Side-chain substitutions in a minibinder against a Lactobacillaceae glycosyltransferase

A phenylalanine stands out from a helix of the target, a family 2 glycosyltransferase from Lactobacillaceae, amid leucines and isoleucines bordered by lysines and arginines. A 66-residue minibinder lays two helices across this surface. All structures here are models, and the effects on binding estimated from them have not been tested by experiment.

Target sequence: MKRISIITPLYNGSKFVKSTIENAKKLNFNVKKYGYEVELVCVNDKPGDILNFKMPHEIIFKLIENHHNLGIQQSRVNGLKESTGDYIIFLDQDDELIVDNYISQLNKIKSADIVVGNLYIDFNNKKKKVFRNRKAMVDAIKEKTLLEYVNMITSPGQCLIRRNIIPVDWINSIMKINGADDLLLWLLLYDKGARFAVNEEIVYYHKTTFLGNLSSNSQAMFSSEKELIQILEKIGYPSEKIDILQETFILNHNLKLYDLWNLRLTIIRKIFYSIKFRLINKF

Starting binder sequence: MISEEEFERKLRRFMELAEKLFFNIDDVEDNYDEKIYKEAEKDFAEFSKLFAQIEKYFDEKARLKQ

This is the structural model for those sequences.
Amino acid sequence: MKRISIITPLYNGSKFVKSTIENAKKLNFNVKKYGYEVELVCVNDKPGDILNFKMPHEIIFKLIENHHNLGIQQSRVNGLKESTGDYIIFLDQDDELIVDNYISQLNKIKSADIVVGNLYIDFNNKKKKVFRNRKAMVDAIKEKTLLEYVNMITSPGQCLIRRNIIPVDWINSIMKINGADDLLLWLLLYDKGARFAVNEEIVYYHKTTFLGNLSSNSQAMFSSEKELIQILEKIGYPSEKIDILQETFILNHNLKLYDLWNLRLTIIRKIFYSIKFRLINKF
Amino acid sequence: MISEEEFERKLRRFMELAEKLFFNIDDVEDNYDEKIYKEAEKDFAEFSKLFAQIEKYFDEKARLKQ
């Protein structure tokens, strides 16, 4: 029996923990006939918060209590360390796995180290599909795109990841400023030679409000991106790629800095593809 | 190959559209207005056409230096 570990950080999690458990139980029921079982590891990141739920008996369930508010990356790492599954899903407390489609992730992971599935976002009371088609997904998740343009992997929960490919450097390099911690994971996976596959089936529903997903705090994101650069330098990430990332981050926050006569084709391409990927499923 | 003056006009228009589209991404996400979406779609179509023309100019200029 192959094991899938769902890792869910909780903060003020009382209103989410029951639905998270039911989502995991439904996944377990649907994948059991294919030789998979589900483990759910919840990490309570609010000390003293007492969560009310019925202990599930259909799945392996663990609740980890953080002693301090440690943030989302540390909570995911703590859950990962207590998990035992061969495959990892980082499910956010307010999000949902699309259980009926999830076998498609399991089929794709057989020939990959990480599978990036398509997802819905919650947009003004409507579900909106993020990627139009498979080609849009392939183009959006390439290492080149992540380095030179934008991170289009909306949530780590849309990914199914082999445990053994998760980089030790990500586990040991906890970001203090939330935002770019996901990008750190993707970059280190590519640097380790992980095989990325796309799955055009919708496997995840990212329910966070529209304002909280994109630019609700662009100053905080830029600060997180600066911290990312410092971490990458400390762990010895290739300096050429660090230089590319730094230019990308500066461009994305300071478009007006570029004078027409100093524009090189590489900058023009960065501008075009940064906008294209942000708009890829809106037209 | 287009003239340097025509290239400069295309590049200026490209940068104008880039700025407009870049800021309109936030408005489109925040305000959900069909007119804003349709305007952004039209602008992006022009932006994409200009990008292709600008790339062609650079490619042709690079060939002439060989």
């Amino acid at each position: 029996m192959k094991r899938i570990s769902i890792i869910t950080p909780l903060y003020n999690g009382s209103k989410f923990v029951k639905s998270t458990i039911e989502n995991a139980k439904k996944l377990n029921f649907n994948v059991k006939k294919y030789g998979y079982e589900v483990e759910l590891v919840c990490v309570n990141d609010k000390p003293g918060d007492i969560l009310n739920f019925k202990m599930p008996h259909e799945i392996i369930f663990k609740l980890i209590e953080n002693h301090h508010n440690l943030g989302i990356q540390q909570s995911r790492v703590n859950g990962l360390k207590e998990s035992t599954g061969d495959y990892i899903i980082f499910l956010d407390q307010d999000d949902e796995l699309i259980v009926d489609n999830y076998i498609s992730q399991l089929n794709k992971i057989k020939s990959a180290d990480i599978v990036v599935g398509n997802l819905y976002i919650d947009f003004n009371n409507k579900k909106k599909k993020v990627f139009r088609n498979r080609k849009a997904m392939v183009d959006a998740i390439k290492e080149k795109t992540l380095l030179e343009y934008v991170n289009m992997i909306t949530s780590p929960g849309q990914c199914l990841i082999r445990r053994n490919i998760i980089p030790v450097d990500w586990i040991n390099s906890i970001m203090k400023i939330n935002g770019a911690d996901d990008l750190l994971l993707w970059l280190l996976l590519y640097d380790k030679g992980a095989r990325f596959a796309v799955n055009e089936e919708i496997v995840y529903y990212h329910k966070t409000t529209f304002l909280g997903n994109l630019s609700s705090n662009s100053q905080a994101m830029f600060s997180s991106e600066k911290e990312l650069i410092q971490i990458l330098e400390k762990i010895g990430y290739p300096s050429e790629k660090i230089d590319i990332l730094q230019e990308t981050f500066i461009l994305n926050h300071n478009l007006k800095l570029y004078d027409l006569w100093n524009l090189r084709l590489t900058i023009i391409r960065k501008i075009f593809y940064s906008i294209k990927f942000r708009l890829i499923n809106k037209f | 190959m287009i003239s340097e003056e025509e290239f400069e006009r295309k590049l200026r228009r490209f940068m104008e559209l880039a700025e407009k589209l870049f800021f309109n991404i936030d408005d489109v996400e925040d305000n959900y207005d069909e007119k804003i979406y349709k305007e952004a779609e039209k602008d992006f179509a022009e932006f994409s056409k200009l990008f292709a023309q600008i790339e062609k100019y650079f490619d042709e200029k690079a060939r002439l230096k060989q």

Each step is compared with the parent sequence, meaning the best design so far. Residues numbered up to 66 below are the binder's, and those above 100 are the target's.

Q: What does Asp30Gln, in the binder's first helix, do?

A: Predicted affinity is much higher, and this variant becomes the parent sequence. Asp30 rests against the target's Leu211, whereas Gln30 only brushes Phe210 and Ser215, and the salt bridge from binder Glu19 to Lys256 disappears. These contacts do not explain the gain, though a neutral amide may be easier than a carboxylate to place beside nonpolar groups.

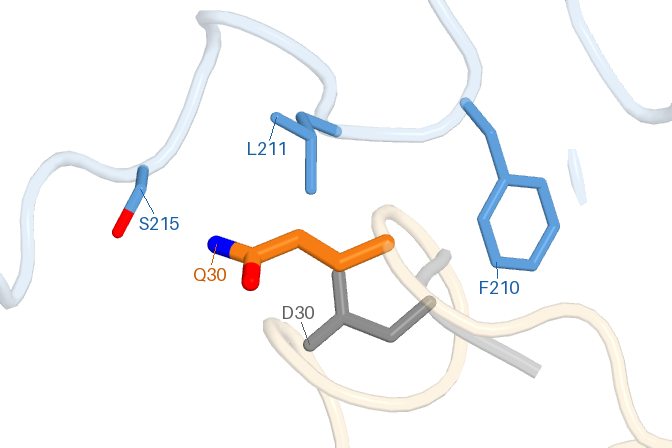
Asp30Gln near Phe210, Leu211 and Ser215, with the old side chain gray, the new one orange and target residues blue. The close-ups each come from a single predicted structure, whose polar contacts are dashed; the text goes by what most predictions agree on, which may be fewer bonds.

Q: How does Phe22Ile, also in the first helix, fare?

A: It is computed to be unfavorable and is dropped. Phe22 spans the target's Leu255 and Ile275, but isoleucine reaches only Ile275, suggesting that this patch needs the longer side chain. Binder Glu29 also loses its salt bridge to Lys282.

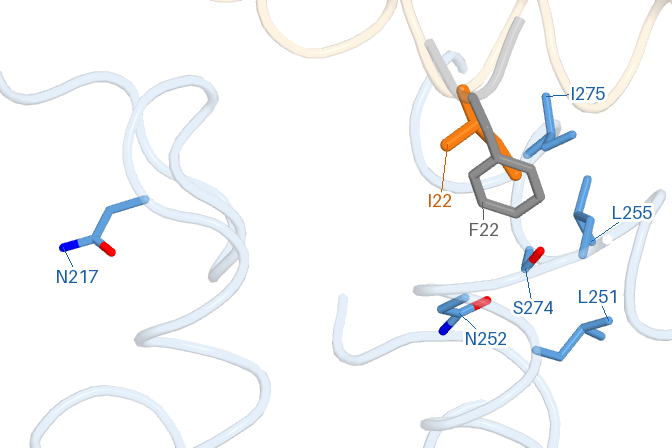
Phe22Ile with target residues including Leu255, Ser274 and Ile275.

Q: What follows from pairing Phe14Leu with Gln30Met in the first helix?

A: Predicted affinity is about the same, so the parent sequence stays. Phe14 lies against the target's Ile268, Ile271 and Phe272, while the smaller leucine just grazes Ile268. Met30 gains closer contact with Phe210, Asn213 and Leu214. A loss and a gain may cancel, but neither substitution is tested alone.

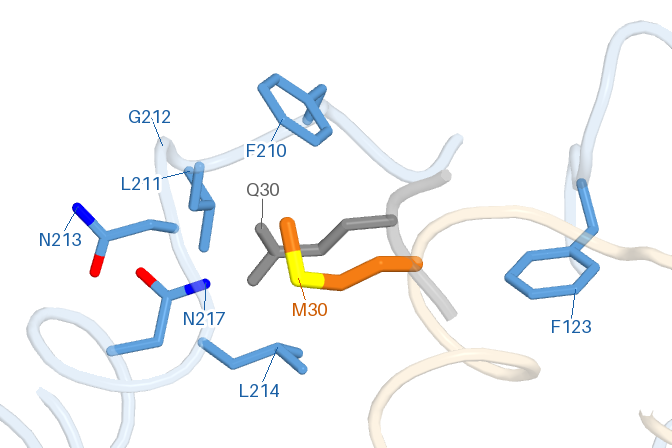
Gln30Met beside target residues including Phe210, Asn213 and Leu214.

Q: What is the effect of Tyr37Asn in the second helix?

A: Predicted affinity is lower, and tyrosine is retained. Its ring meets the target's Lys282 and Phe283, and it hydrogen-bonds to the Lys282 backbone. Small, polar asparagine keeps only a faint contact with Phe283, and the Glu29 bridge to Lys282 goes too. Lost nonpolar surface is a plausible cause.

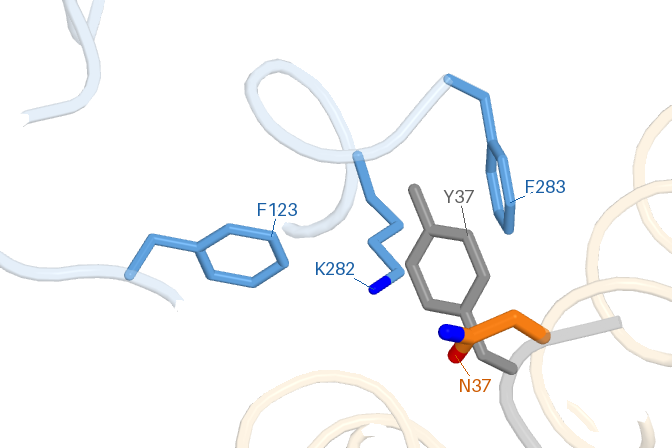
Tyr37Asn with target Phe123, Lys282 and Phe283.

Q: And Phe51Asp, farther along the second helix?

A: This substitution is computed to be strongly unfavorable and is discarded. Phe51 nestles among the target's Ile268, Arg269, Phe272 and Tyr273. The variant cannot be placed reliably on the target, so its contacts are unknown, but exchanging a ring for a charge in such a hydrophobic spot is probably costly.

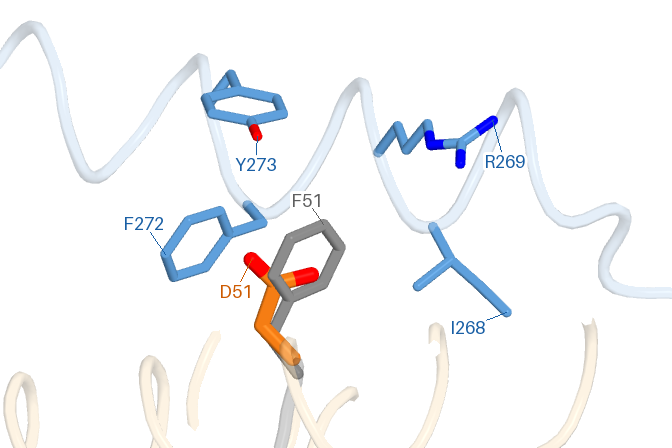
Phe51Asp, overlaid on the earlier design's pose, with target Ile268, Arg269, Phe272 and Tyr273.

Q: How does the first helix respond to Ala18Thr?

A: The computed effect is roughly neutral, and alanine stays. Ala18 sits just within reach of the target's Leu255, Ile271 and Ile275, and threonine fits more closely against the first two. Elsewhere, salt bridges to Arg278 form while binder Phe14 loses Phe272, perhaps an even trade.

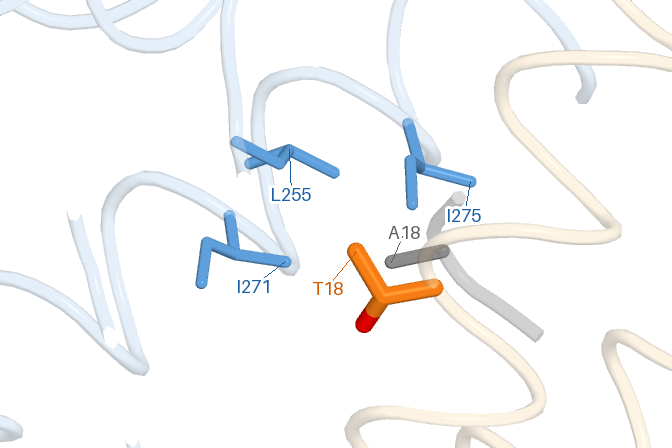
Ala18Thr facing target Leu255, Ile271 and Ile275.

Q: What happens with Asn31Phe, in the binder's loop, together with Tyr37Ile?

A: Predicted affinity hardly moves, and neither is kept. Asn31 has no lasting partner on the target, whereas Phe31 reaches Leu279 and Lys282. Ile37 holds on to Phe283 but gives up tyrosine's contacts with Lys282. The Glu29 bridge to Lys282 is lost again, so losing it need not bring a net penalty.

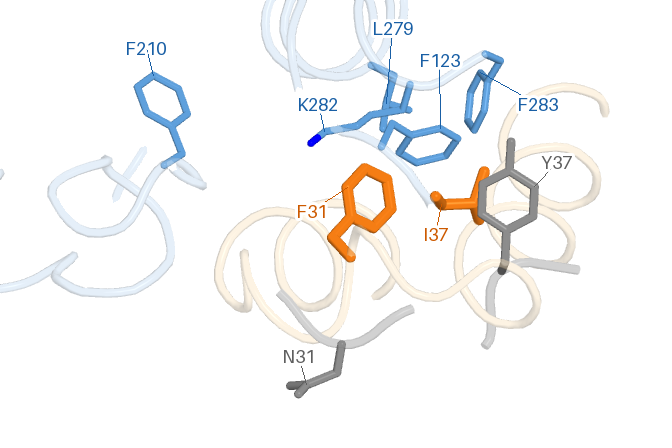
Asn31Phe and Tyr37Ile with target residues including Leu279, Lys282 and Phe283.

Q: What about Tyr37Val on its own?

A: It is computed to be about neutral, leaving the parent sequence in place. Valine lacks tyrosine's hydrogen bond to the target backbone but still leans on Phe283. Set beside the asparagine result, this suggests that nonpolar contact matters more here than that bond.

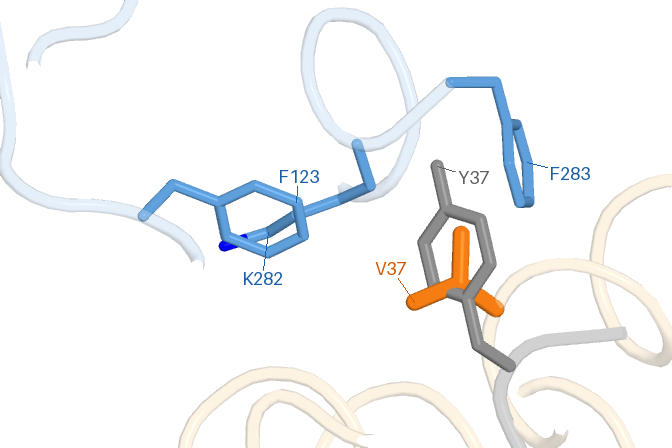
Tyr37Val with target Phe123, Lys282 and Phe283.

Q: What does Met15Phe do in the middle of the first helix?

A: Predicted affinity is far lower, and the variant is set aside. Met15 contacts the target's Leu263 and Ile271. Phenylalanine keeps both and adds Leu260, while binder Glu19 loses touch with Lys256. The contacts do not account for so large a drop, although a rigid ring may fit less comfortably than a flexible chain.

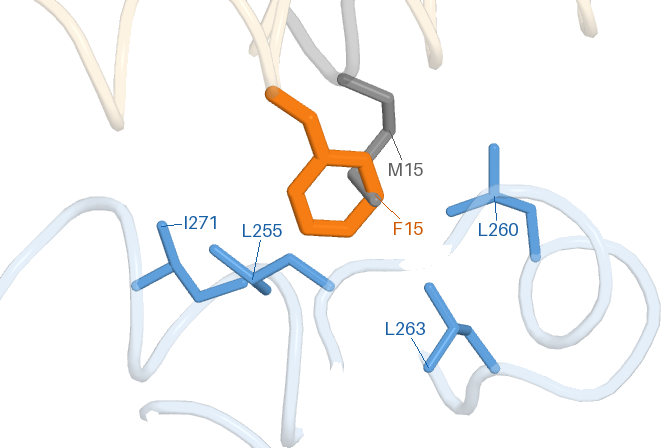
Met15Phe among target Leu255, Leu260, Leu263 and Ile271.

Q: How does Met15Leu compare with the parent sequence?

A: It is computed to be unfavorable, so methionine remains. Leucine retains the target's Leu263 but misses Ile271, and Glu19 again parts from Lys256. Both replacements are hydrophobic, so methionine's slender, unbranched shape seems to be what suits this position.

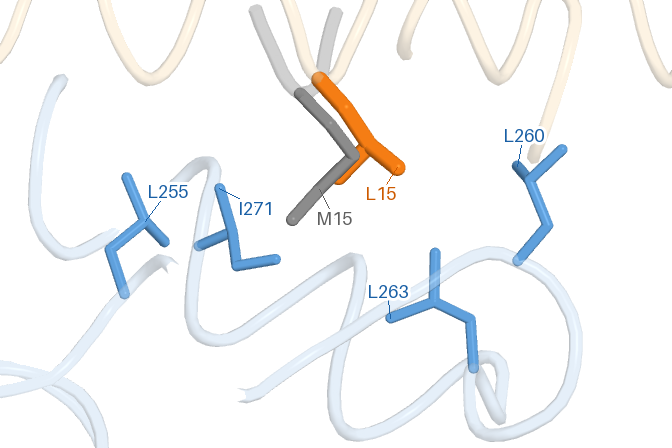
Met15Leu among target Leu255, Leu260, Leu263 and Ile271.

Q: What is the result of Ala18Leu, one helical turn along?

A: Predicted affinity is much lower, and leucine is rejected. It presses on the target's Ile271 and Ile275, which alanine only skims, but binder Leu11, Phe14 and Met15 lose Ile268, Phe272 and Ile271, respectively. There appears to be room for threonine, while leucine may wedge its neighbors away.

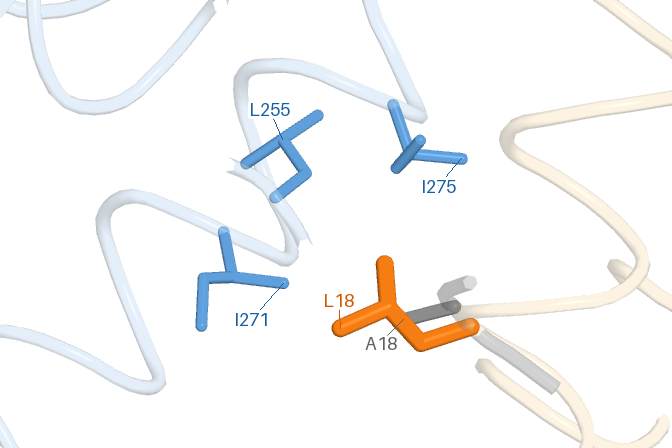
Ala18Leu facing target Leu255, Ile271 and Ile275.

Q: What comes of Asp27Leu in the first helix plus Tyr37Trp in the second?

A: The pair is computed to be favorable and gives the new parent sequence. Asp27 makes no consistent contact, but Leu27 meets the target's Leu214, as binder Phe23 now does, forming a small hydrophobic cluster. Trp37 covers Lys282 and Phe283 without tyrosine's hydrogen bond. This step alone cannot divide the credit.

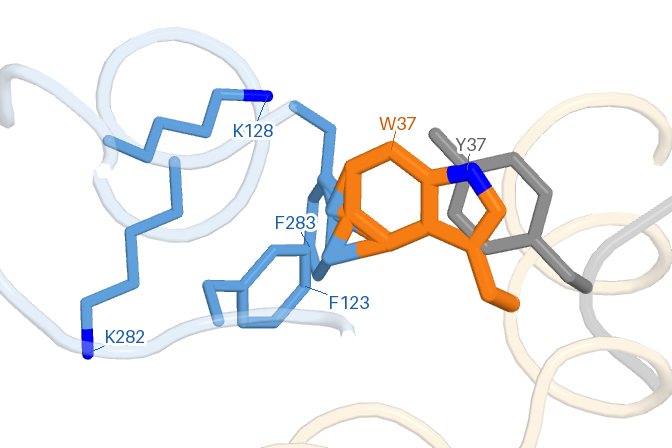
Tyr37Trp with target Phe123, Lys128, Lys282 and Phe283.

Q: How do Glu19Leu in the first helix and Phe44Tyr in the second fare together?

A: They are computed to be strongly unfavorable, and both are dropped. Leu19 forfeits glutamate's salt bridge to the target's Lys256 and finds no new partner. Tyr44 keeps Phe272, Lys276 and Leu279 but loses Ile275 and Ile280, possibly because its hydroxyl suits that nonpolar surface poorly. The cluster around Leu214 also comes apart. Either substitution, or both, could be responsible.

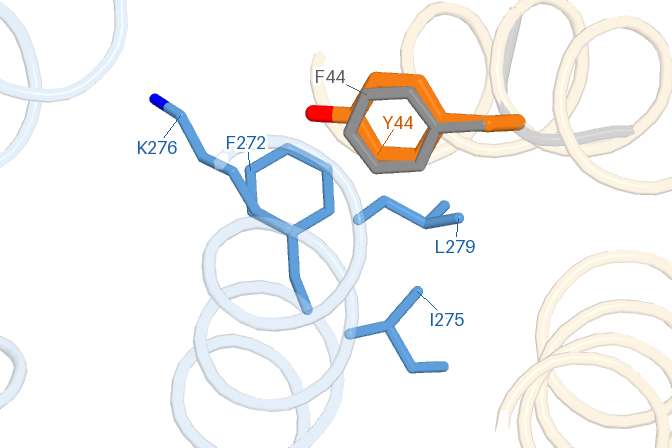
Phe44Tyr, with the old binder overlaid on the new pose, beside target Phe272, Ile275, Lys276 and Leu279.

Q: What does Glu8Met do near the start of the first helix?

A: Predicted affinity is essentially unchanged, and the parent sequence stands. Glu8 has no stable contact in this background, while methionine reaches the target's Leu260 and Trp261. Extra contact at this edge of the interface apparently adds little.

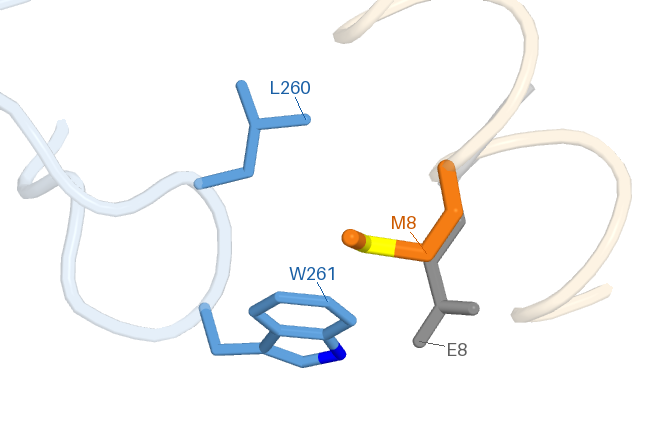
Glu8Met beside target Leu260 and Trp261.

Q: What about Ile25Leu with Gln30Pro, both in the first helix?

A: The computed effect is close to neutral, and neither is carried forward. Leu25 touches the target's Arg278 and Leu279, as isoleucine does. Pro30 exchanges glutamine's Leu214 contact and hydrogen bond to Asn217 for contact with Asn213. Proline usually disrupts helices, but may be tolerated because this one ends here.

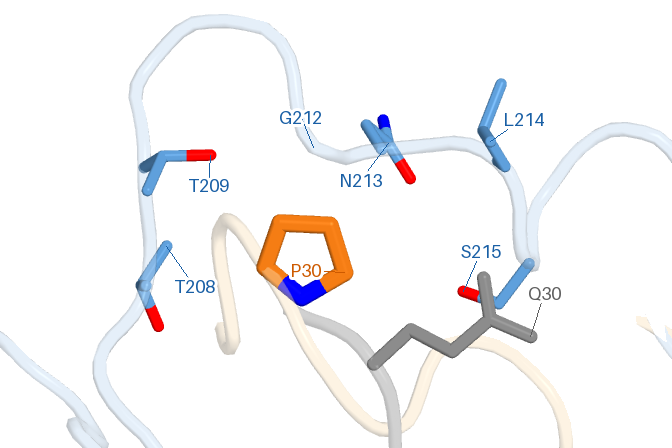
Gln30Pro, with the old binder overlaid on the new pose, near target residues including Asn213 and Leu214.

Q: What happens with Trp37Tyr, which restores the starting residue in the second helix?

A: Predicted affinity is higher, and the variant becomes the parent sequence. Tryptophan lies against the target's Lys282 and Phe283. Tyrosine contacts Leu279 and Phe283 and hydrogen-bonds to Arg132 and the backbones of Leu279 and Lys282, which may explain its advantage in this background. Only Asp27Leu now separates this design from the Asp30Gln variant, so the earlier paired gain points to Leu27.

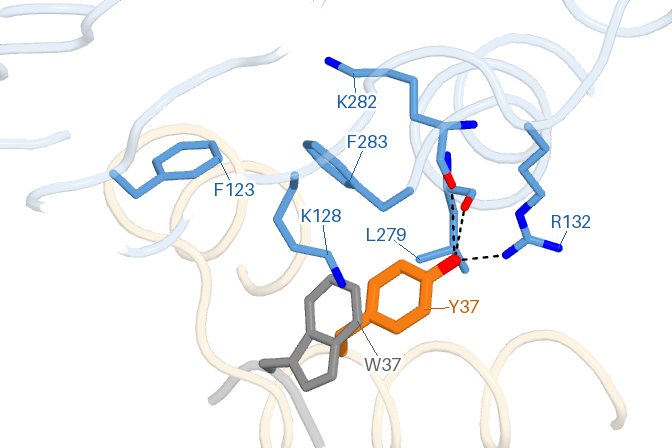
Trp37Tyr with target residues including Arg132, Leu279, Lys282 and Phe283.

Q: What is the effect of Ile25Thr in the first helix with Ser48Thr in the second?

A: The combination is computed to be unfavorable and is not kept. Thr25 stays against the target's Arg278 and Leu279 but loses Ile275, and binder Asp26 and Glu29 lose their salt bridges to Arg278. Residue 48 meets Phe272 either way. The contacts cast suspicion on the smaller, more polar residue 25, though its effect is not isolated.

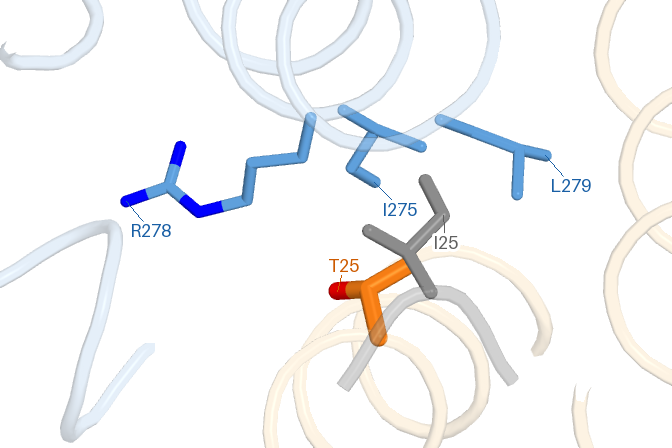
Ile25Thr beside target Ile275, Arg278 and Leu279.

The best design overall carries Asp27Leu and Asp30Gln. Its interface is modeled with confidence, and its predicted affinity is far higher than that of the starting binder.

Final binder sequence: MISEEEFERKLRRFMELAEKLFFNIDLVEQNYDEKIYKEAEKDFAEFSKLFAQIEKYFDEKARLKQ

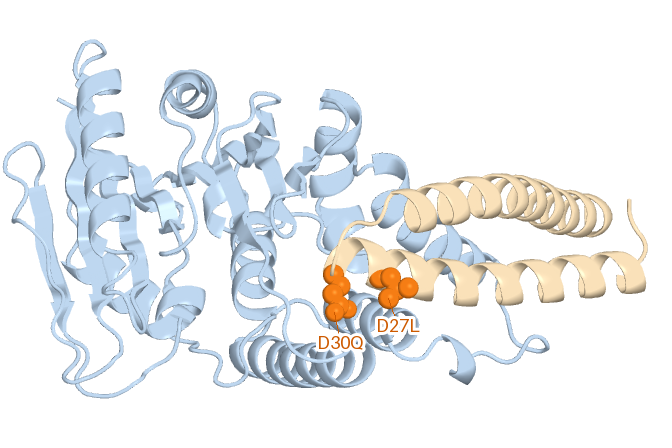
The whole final complex, with the target pale blue, the binder pale orange and side chains that differ from the start as orange spheres.

The predictions favor a binder that covers the target's helical face from Ile268 to Leu279 with well-fitted hydrophobic side chains: phenylalanine at 22 and 51, flexible methionine at 15 and a small residue at 18. Paired substitutions give weaker support to Phe44 and to isoleucine or leucine at 25. Near the target's Leu214, they favor leucine at 27 and an uncharged residue such as glutamine at 30. Position 37 appears to need nonpolar contact with Phe283, with tyrosine preferred over tryptophan. Around this core, binder Asp26, Glu29, Glu41 and Glu55 pair with basic target residues in the model, although none is varied.

The models disfavor aspartate at 27, 30 or 51, asparagine at 37, isoleucine at 22, leucine at 18, and leucine or phenylalanine at 15. Added hydrophobic bulk is expected to help only where its shape fits.